# A nanobody against a Chromatiaceae transglutaminase-like protein

The binder, a nanobody, covers a patch of helices and loops on a transglutaminase-like domain-containing protein from Chromatiaceae. Nothing here is measured: all structures and effects on binding are computed.

Target: MRLLLAAEPLIEVDSEQIQHIAMLLKEANPMATASAINDWVSNHLQYSGYRRNAIGALAALNHRQGDCTEFAHLFIALARAADLPARTMAGYVLGPTQRPSAAGLHNWAEVLVHARWLIADPQHRLLGDGDGRYLATRRLGVVPEAPWPSEAVRFWVEGDGVSVRMR

Starting binder: EVQLVESGGGLVQTGDSLRLSCAASGSIFSIMRGAWFRQAPGKQRELVARVTSSGSEPYADFAKVRFTISRDTAKQTVYLQMSSLRPEDTAVYYCAVFGPVDFYWGQGTQVTVSS

Here is the predicted structure of the unmutated complex.
Amino acid sequence: MRLLLAAEPLIEVDSEQIQHIAMLLKEANPMATASAINDWVSNHLQYSGYRRNAIGALAALNHRQGDCTEFAHLFIALARAADLPARTMAGYVLGPTQRPSAAGLHNWAEVLVHARWLIADPQHRLLGDGDGRYLATRRLGVVPEAPWPSEAVRFWVEGDGVSVRMR
Amino acid sequence: EVQLVESGGGLVQTGDSLRLSCAASGSIFSIMRGAWFRQAPGKQRELVARVTSSGSEPYADFAKVRFTISRDTAKQTVYLQMSSLRPEDTAVYYCAVFGPVDFYWGQGTQVTVSS
């Protein structure tokens, strides 16, 4: 749990700027805090298209832009600074076909609220259960974005034909 | 664009009271969240008190008894009432307010409490 409150590369929780914004967004209710952070990140950042290299939460905050990775990292930095455990997720957001595709590749956050991991996807203005559209995978192209052991995402195989592609 | 004007600081003696004001101007939005921070020489800026969007008023431990934050939405103003001031309260006091897209800092007002 403490590891999911701590700074890590590209998630600069200890930055004074991140700490101050998080304090201003914090509410007494953890769900209200998560919602305030998600909405603020959604409004603050502009989607900039694909980036070859992630630039981190603090750089994204200052430039007001990023791709899905920067939206997730800024959310996580602010959430952790507001004492909400949060972690990076990678996988697919399903479209109408409900099958994973390259067009659905996405990074998002999960945040722990009232003993439940909620999906926080500020790029898509979503906080909650994701309407069953989020398939978390270990990776697409590999290495955990951070040294967190809880990033060990098991594939989901459920019901009527969702399949996991092996790499 | 939103501008914040802080006032009410100054030099006072131990035991005195002061009321700091932070008025927002040039804005068409209501203040949803407000806070007061302070920064003593050589220290990091620290939270004093906040008023949340729901109206709750969390305080730092050192402020819980002696300070009161309030918000006047009609005047677009956030206040900090400080009583029983001590020399360790000497600092620059900054107001911060939150809007829908961004947040804003004031320029700071000096409070100096002499022995």

The patch offers hydrophobic side chains (I21, M23, L24, L25, W40) alongside charged ones (K26, E27, R64). Numbering is sequential along each chain, without an antibody scheme. Changes are always in the binder, and the residues it touches are the target's. The starting binder is the first lead.

## R to I at position 33

R33, in CDR1, rests on L25 and forms a salt bridge with E27. True or false: isoleucine here binds less tightly than the current lead.

Prediction: True. No reliable binding pose emerges. Isoleucine is short and uncharged, so it probably leaves E27 without this partner.

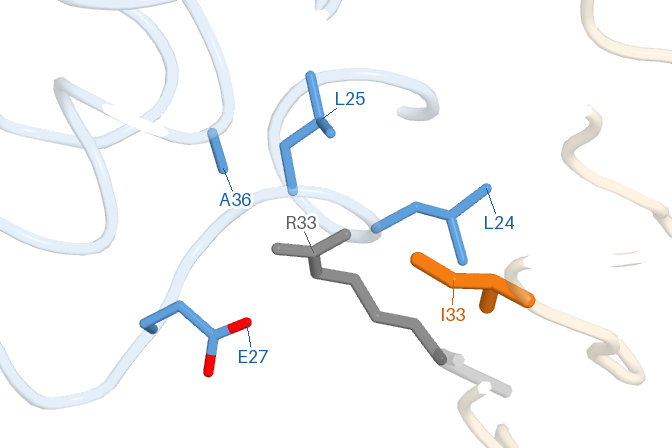
R to I at position 33 near L25 and E27, with the old side chain gray, the new orange and target residues blue. Here and below, any dashes link polar atoms that lie close in one sampled model; the discussion ignores those that don't recur across predictions.

## R to F at position 33

Does an aromatic ring improve on arginine's contacts with L25 and E27?

Prediction: No, it is a regression, with an uncertain pose. Phenylalanine could cover a leucine but offers E27 no polar group.

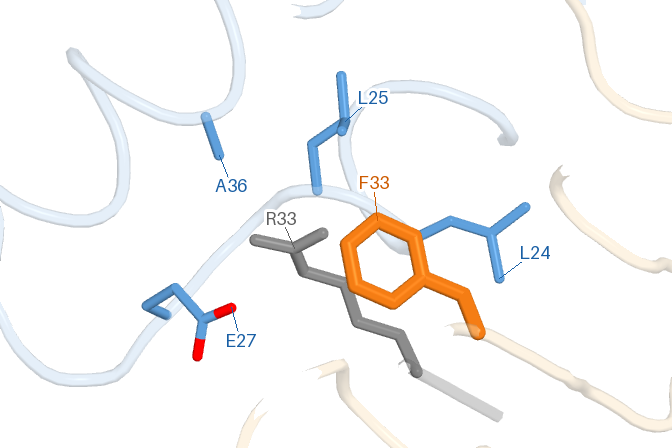
R to F at position 33 near L25 and E27.

## R to S at position 50, P to M at 100, D to T at 102, F to V at 103

R50, in CDR2, hydrogen-bonds to the backbone of M23 and K26. In CDR3, P100's backbone bonds to N43, D102 pairs with R64, and F103 lies against I21 and L24. How would this variant fare?

Prediction: Likely worse than the current lead. No dependable pose is found, and the blame cannot be divided among the changes.

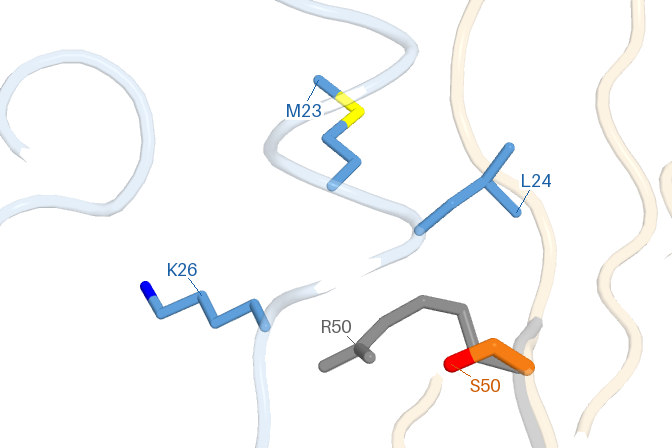
R to S at position 50, overlaid on the lead's pose near M23, L24 and K26.

## R to Y at position 50, S to E at 53, P to E at 100, D to Q at 102

S53 hydrogen-bonds to E27, while R50, P100 and D102 hold the target backbone, N43 and R64 respectively. Is this set favourable or unfavourable?

Prediction: Unfavourable, with the pose unresolved. Removing a positive charge and adding an acid near E27 may contribute.

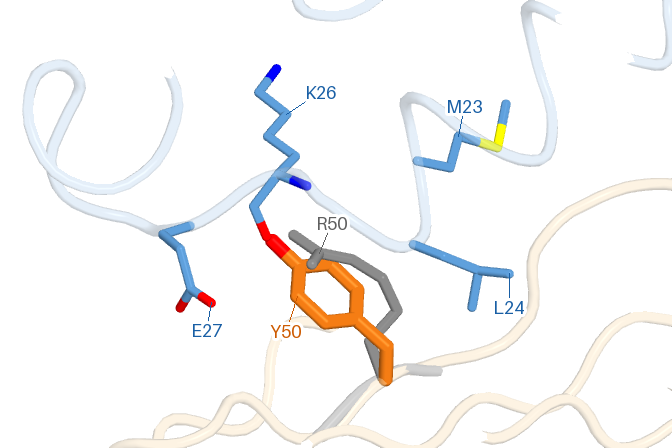
R to Y at position 50, overlaid on the lead's pose near M23, K26 and E27.

## S to D at position 53, V to I at 101

S53 bonds to E27, and V101 grazes W40, N43 and H44. Is the effect on affinity positive, negative or null?

Prediction: Null, so the current lead stays. D53 has no stable contact and I101 only brushes N43 and H44. The binder's R33 gains a bond to L24's backbone, perhaps offsetting the lost one.

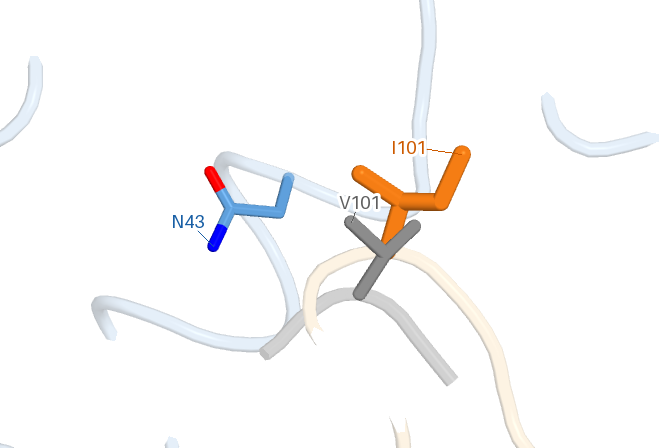
V to I at position 101 near N43.

## V to S at position 101, D to K at 102

V101 makes only glancing contact, while D102 forms a salt bridge with R64. Is a colleague right that this variant binds more poorly?

Prediction: No, binding is comparable, and neither change is kept. S101 sits against N43 and its backbone bonds to H44, which may compensate for K102 placing a like charge against R64.

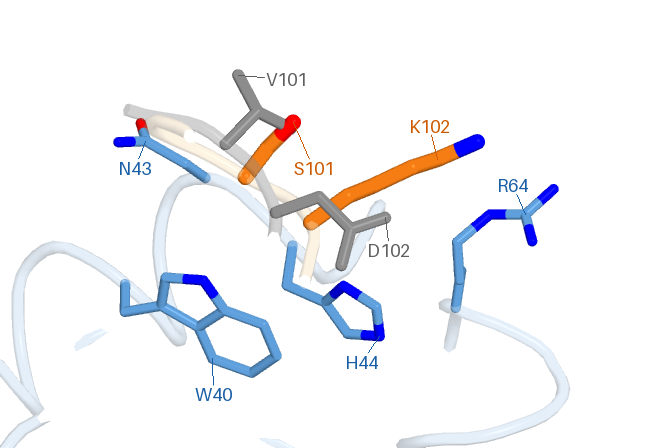
V to S at position 101 and D to K at 102 near N43, H44 and R64.

## R to K at position 33, D to Y at 102

The old residues form salt bridges with E27 and R64 respectively. True or false: this variant binds less tightly.

Prediction: True, and its pose is uncertain. Lysine keeps the charge but has less reach and fewer hydrogen-bonding options; either change could be responsible.

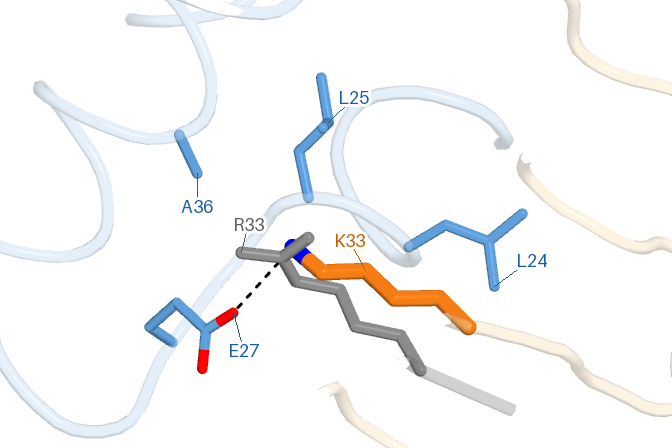
R to K at position 33 near L25 and E27.

## A to L at position 35, T to R at 52, D to P at 102, F to L at 103

A35 skims L24, and T52 skims K26 and E27. D102 pairs with R64, while F103 covers I21 and L24. Is this set an improvement?

Prediction: No, a regression with no settled pose. Larger side chains might crowd the interface, or proline might distort CDR3.

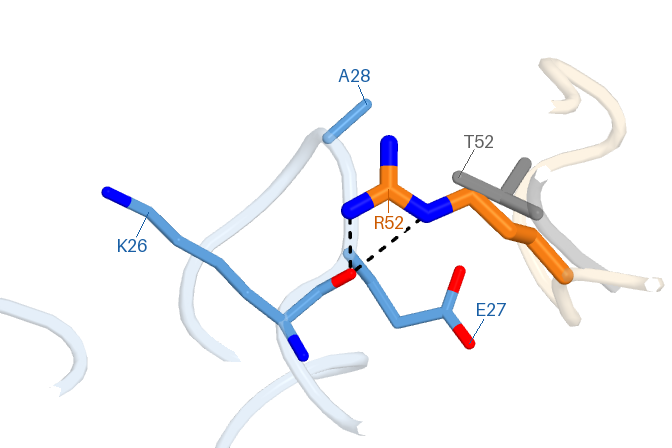
T to R at position 52 near K26, E27 and A28.

## R to Y at position 33, P to R at 58, P to R at 100, V to T at 101

R33 holds L25 and E27, and P58 has no lasting contact. P100 bonds to N43, and V101 touches the target only lightly. How would this combination fare?

Prediction: Likely better, and it becomes the current lead. Y33 covers L24 and L25, while the binder's R50 takes over the salt bridge with E27. R58 bonds to M23's backbone and lies against K26 despite their like charges. T101's backbone bonds to H44 and R64; R100 makes little contact. The handover of E27 may explain why R33 can now go, though no change is isolated.

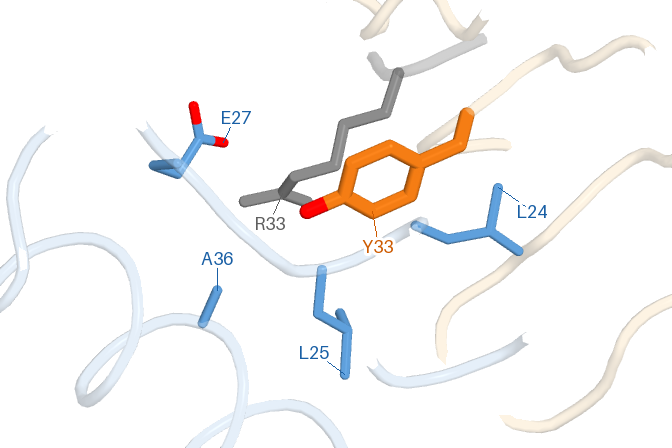
R to Y at position 33 near L24, L25 and E27.

## F to L at position 103

In the current lead, F103 rests on I21. Is leucine favourable or unfavourable?

Prediction: Favourable by a large margin, and it is kept. L103 settles against L24. A smaller, flexible hydrophobic side chain may let the surfaces fit more closely.

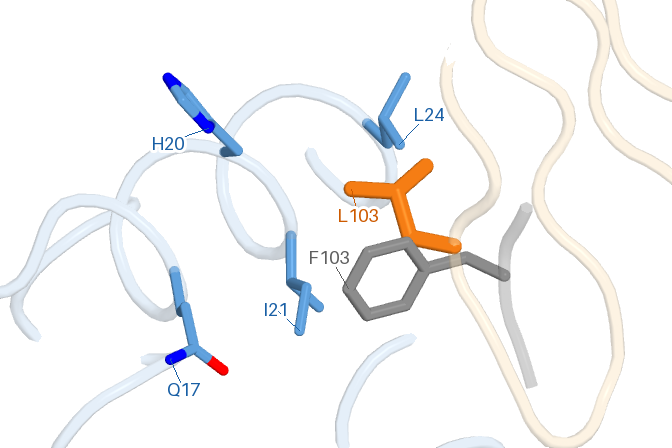
F to L at position 103 near H20, I21 and L24.

## A to I at position 35, S to A at 56, F to V at 98, D to N at 102

A35 grazes L24, and S56 grazes E27. F98 spans I21, L24, L25 and W40, and D102 pairs with R64. Is the effect positive, negative or null?

Prediction: Strongly negative, without a reliable pose. Valine may be too short to span the hydrophobic patch, though the other changes could also matter.

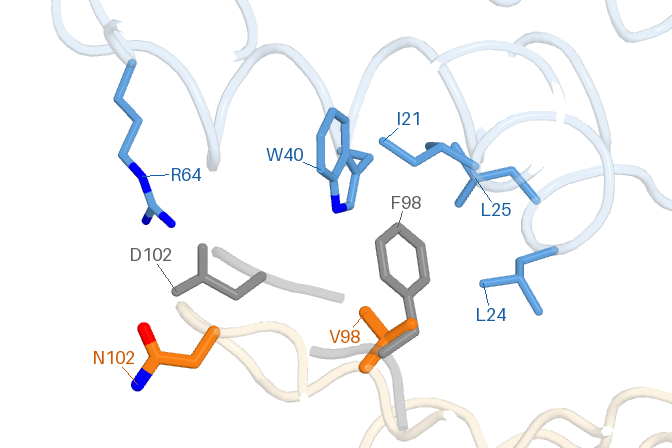
F to V at position 98 and D to N at 102, overlaid on the lead's pose near L24, W40 and R64.

## S to N at position 56, F to M at 98

S56 only just reaches E27, while F98 fills the hydrophobic patch. Is a colleague right to expect poorer binding?

Prediction: No, it binds more strongly, and both changes are kept. N56 hydrogen-bonds to E27, and M98 retains phenylalanine's partners, although the binder's L103 eases off L24. The new bond or methionine's flexibility could explain the gain.

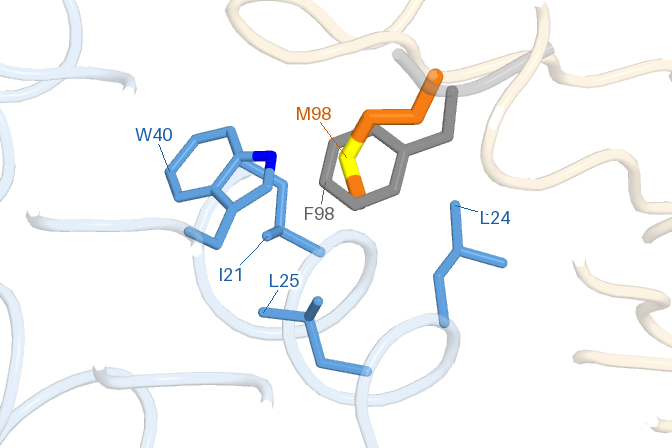
F to M at position 98 near I21, L24, L25 and W40.

## I to F at position 31, M to K at 32

Neither CDR1 residue touches the target consistently. True or false: this variant binds less tightly.

Prediction: False; it binds more tightly and becomes the current lead. F31 and K32 make no stable contact either, so the effect is presumably indirect. The binder's T101 now lies against W40 and bonds to its backbone, while M98 leaves L25.

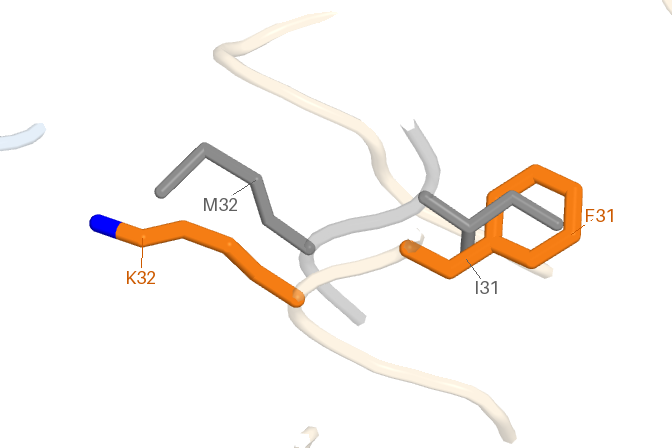
I to F at position 31 and M to K at 32, with no target residue close enough to draw.

## L to V at position 103

L103 now only brushes H20, I21 and L24. Is valine an improvement?

Prediction: No, a large regression. V103 nestles against I21 and L24, so its own contacts do not explain the loss. Elsewhere, the binder's M98 loses I21, R58 its bond to K26 and T101 its bond to W40, suggesting an unhelpful shift.

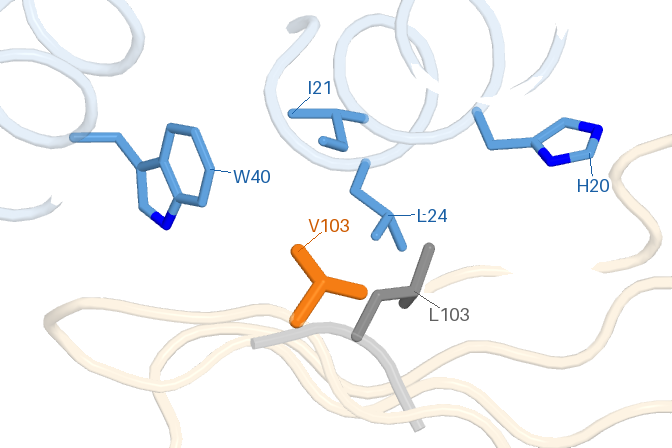
L to V at position 103 near H20, I21 and L24.

## N to Y at position 56, R to L at 58

N56 now merely grazes E27, while R58 bonds to the backbone of M23 and K26. How would this pair fare?

Prediction: Likely far worse. Y56 lies against E27 and A28, but L58 scarcely reaches M23, and the binder's R50 loses its bond to L24. The new packing probably cannot replace those backbone hydrogen bonds.

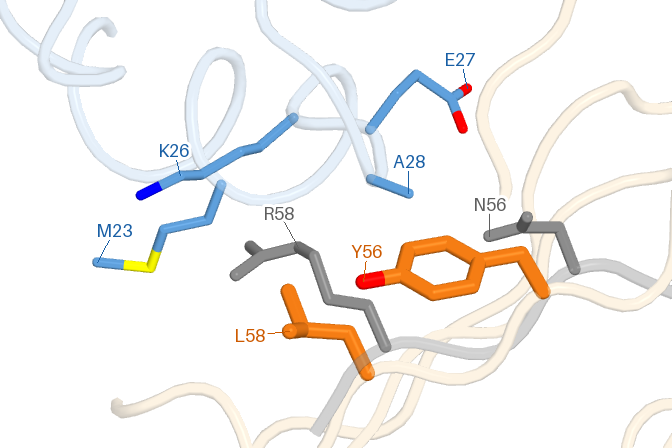
N to Y at position 56 and R to L at 58 near M23, K26 and E27.

## Y to H at position 33, R to S at 50

Y33 covers L24 and L25. R50 lies on L24, bonds to its backbone and pairs with E27. Is this pair favourable or unfavourable?

Prediction: Highly unfavourable. H33 bonds to E27 and L24's backbone but gives up L25, and S50 has no lasting contact. Neutral hydrogen bonds may be a poor substitute for arginine's charge and reach.

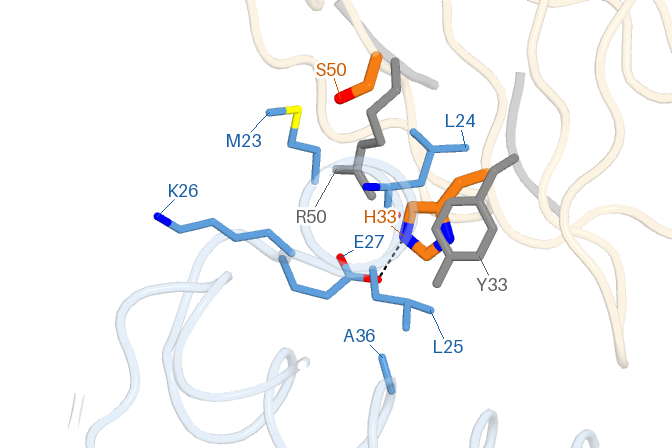
Y to H at position 33 and R to S at 50 near L24, L25 and E27.

## R to E at position 50, L to F at 103

R50 holds L24 and E27, while L103 lightly touches H20, I21 and L24. Is the effect positive, negative or null?

Prediction: Strongly negative, with no trustworthy pose. Glutamate probably repels E27, and phenylalanine reverses an earlier gain.

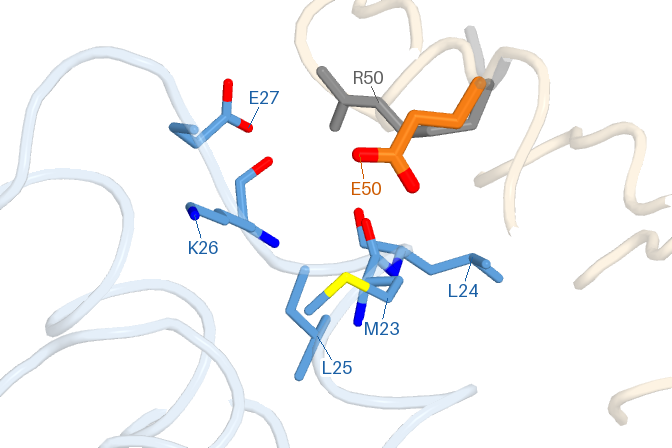
R to E at position 50, overlaid on the lead's pose near L24, K26 and E27.

## What the target asks of a binder

The best design carries F31, K32, Y33, N56, R58, M98, R100, T101 and L103. It is predicted to bind far better than the start, with a confidently modelled interface.

Final binder: EVQLVESGGGLVQTGDSLRLSCAASGSIFSFKYGAWFRQAPGKQRELVARVTSSGNERYADFAKVRFTISRDTAKQTVYLQMSSLRPEDTAVYYCAVMGRTDLYWGQGTQVTVSS

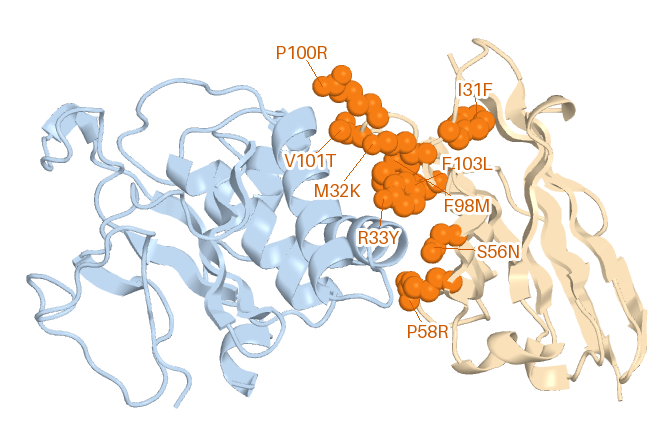
The final complex, with the target pale blue, the binder pale orange and changed side chains as orange spheres.

The predictions favor hydrophobic cover for the target's I21, L24, L25 and W40, shared between the binder's Y33 and M98. Framework residues F37, R45 and W105 surround H20, and L47 meets M23. At position 103, leucine is preferred over both phenylalanine and valine despite its light contact.

They also favor long hydrogen-bond donors at positions 50 and 58, where arginines grip the backbone of M23, L24 and K26, and R50 pairs with E27. In CDR3, polar R100 and T101 engage N43, W40 and H44. D102 pairs with R64, though one variant tolerates losing that bridge.

The predictions argue against removing the charged partner of E27 without a replacement, and against valine at position 103. Replacing R50 or R58, shortening position 98 and enlarging A35 also look risky, although each is tried only alongside other changes.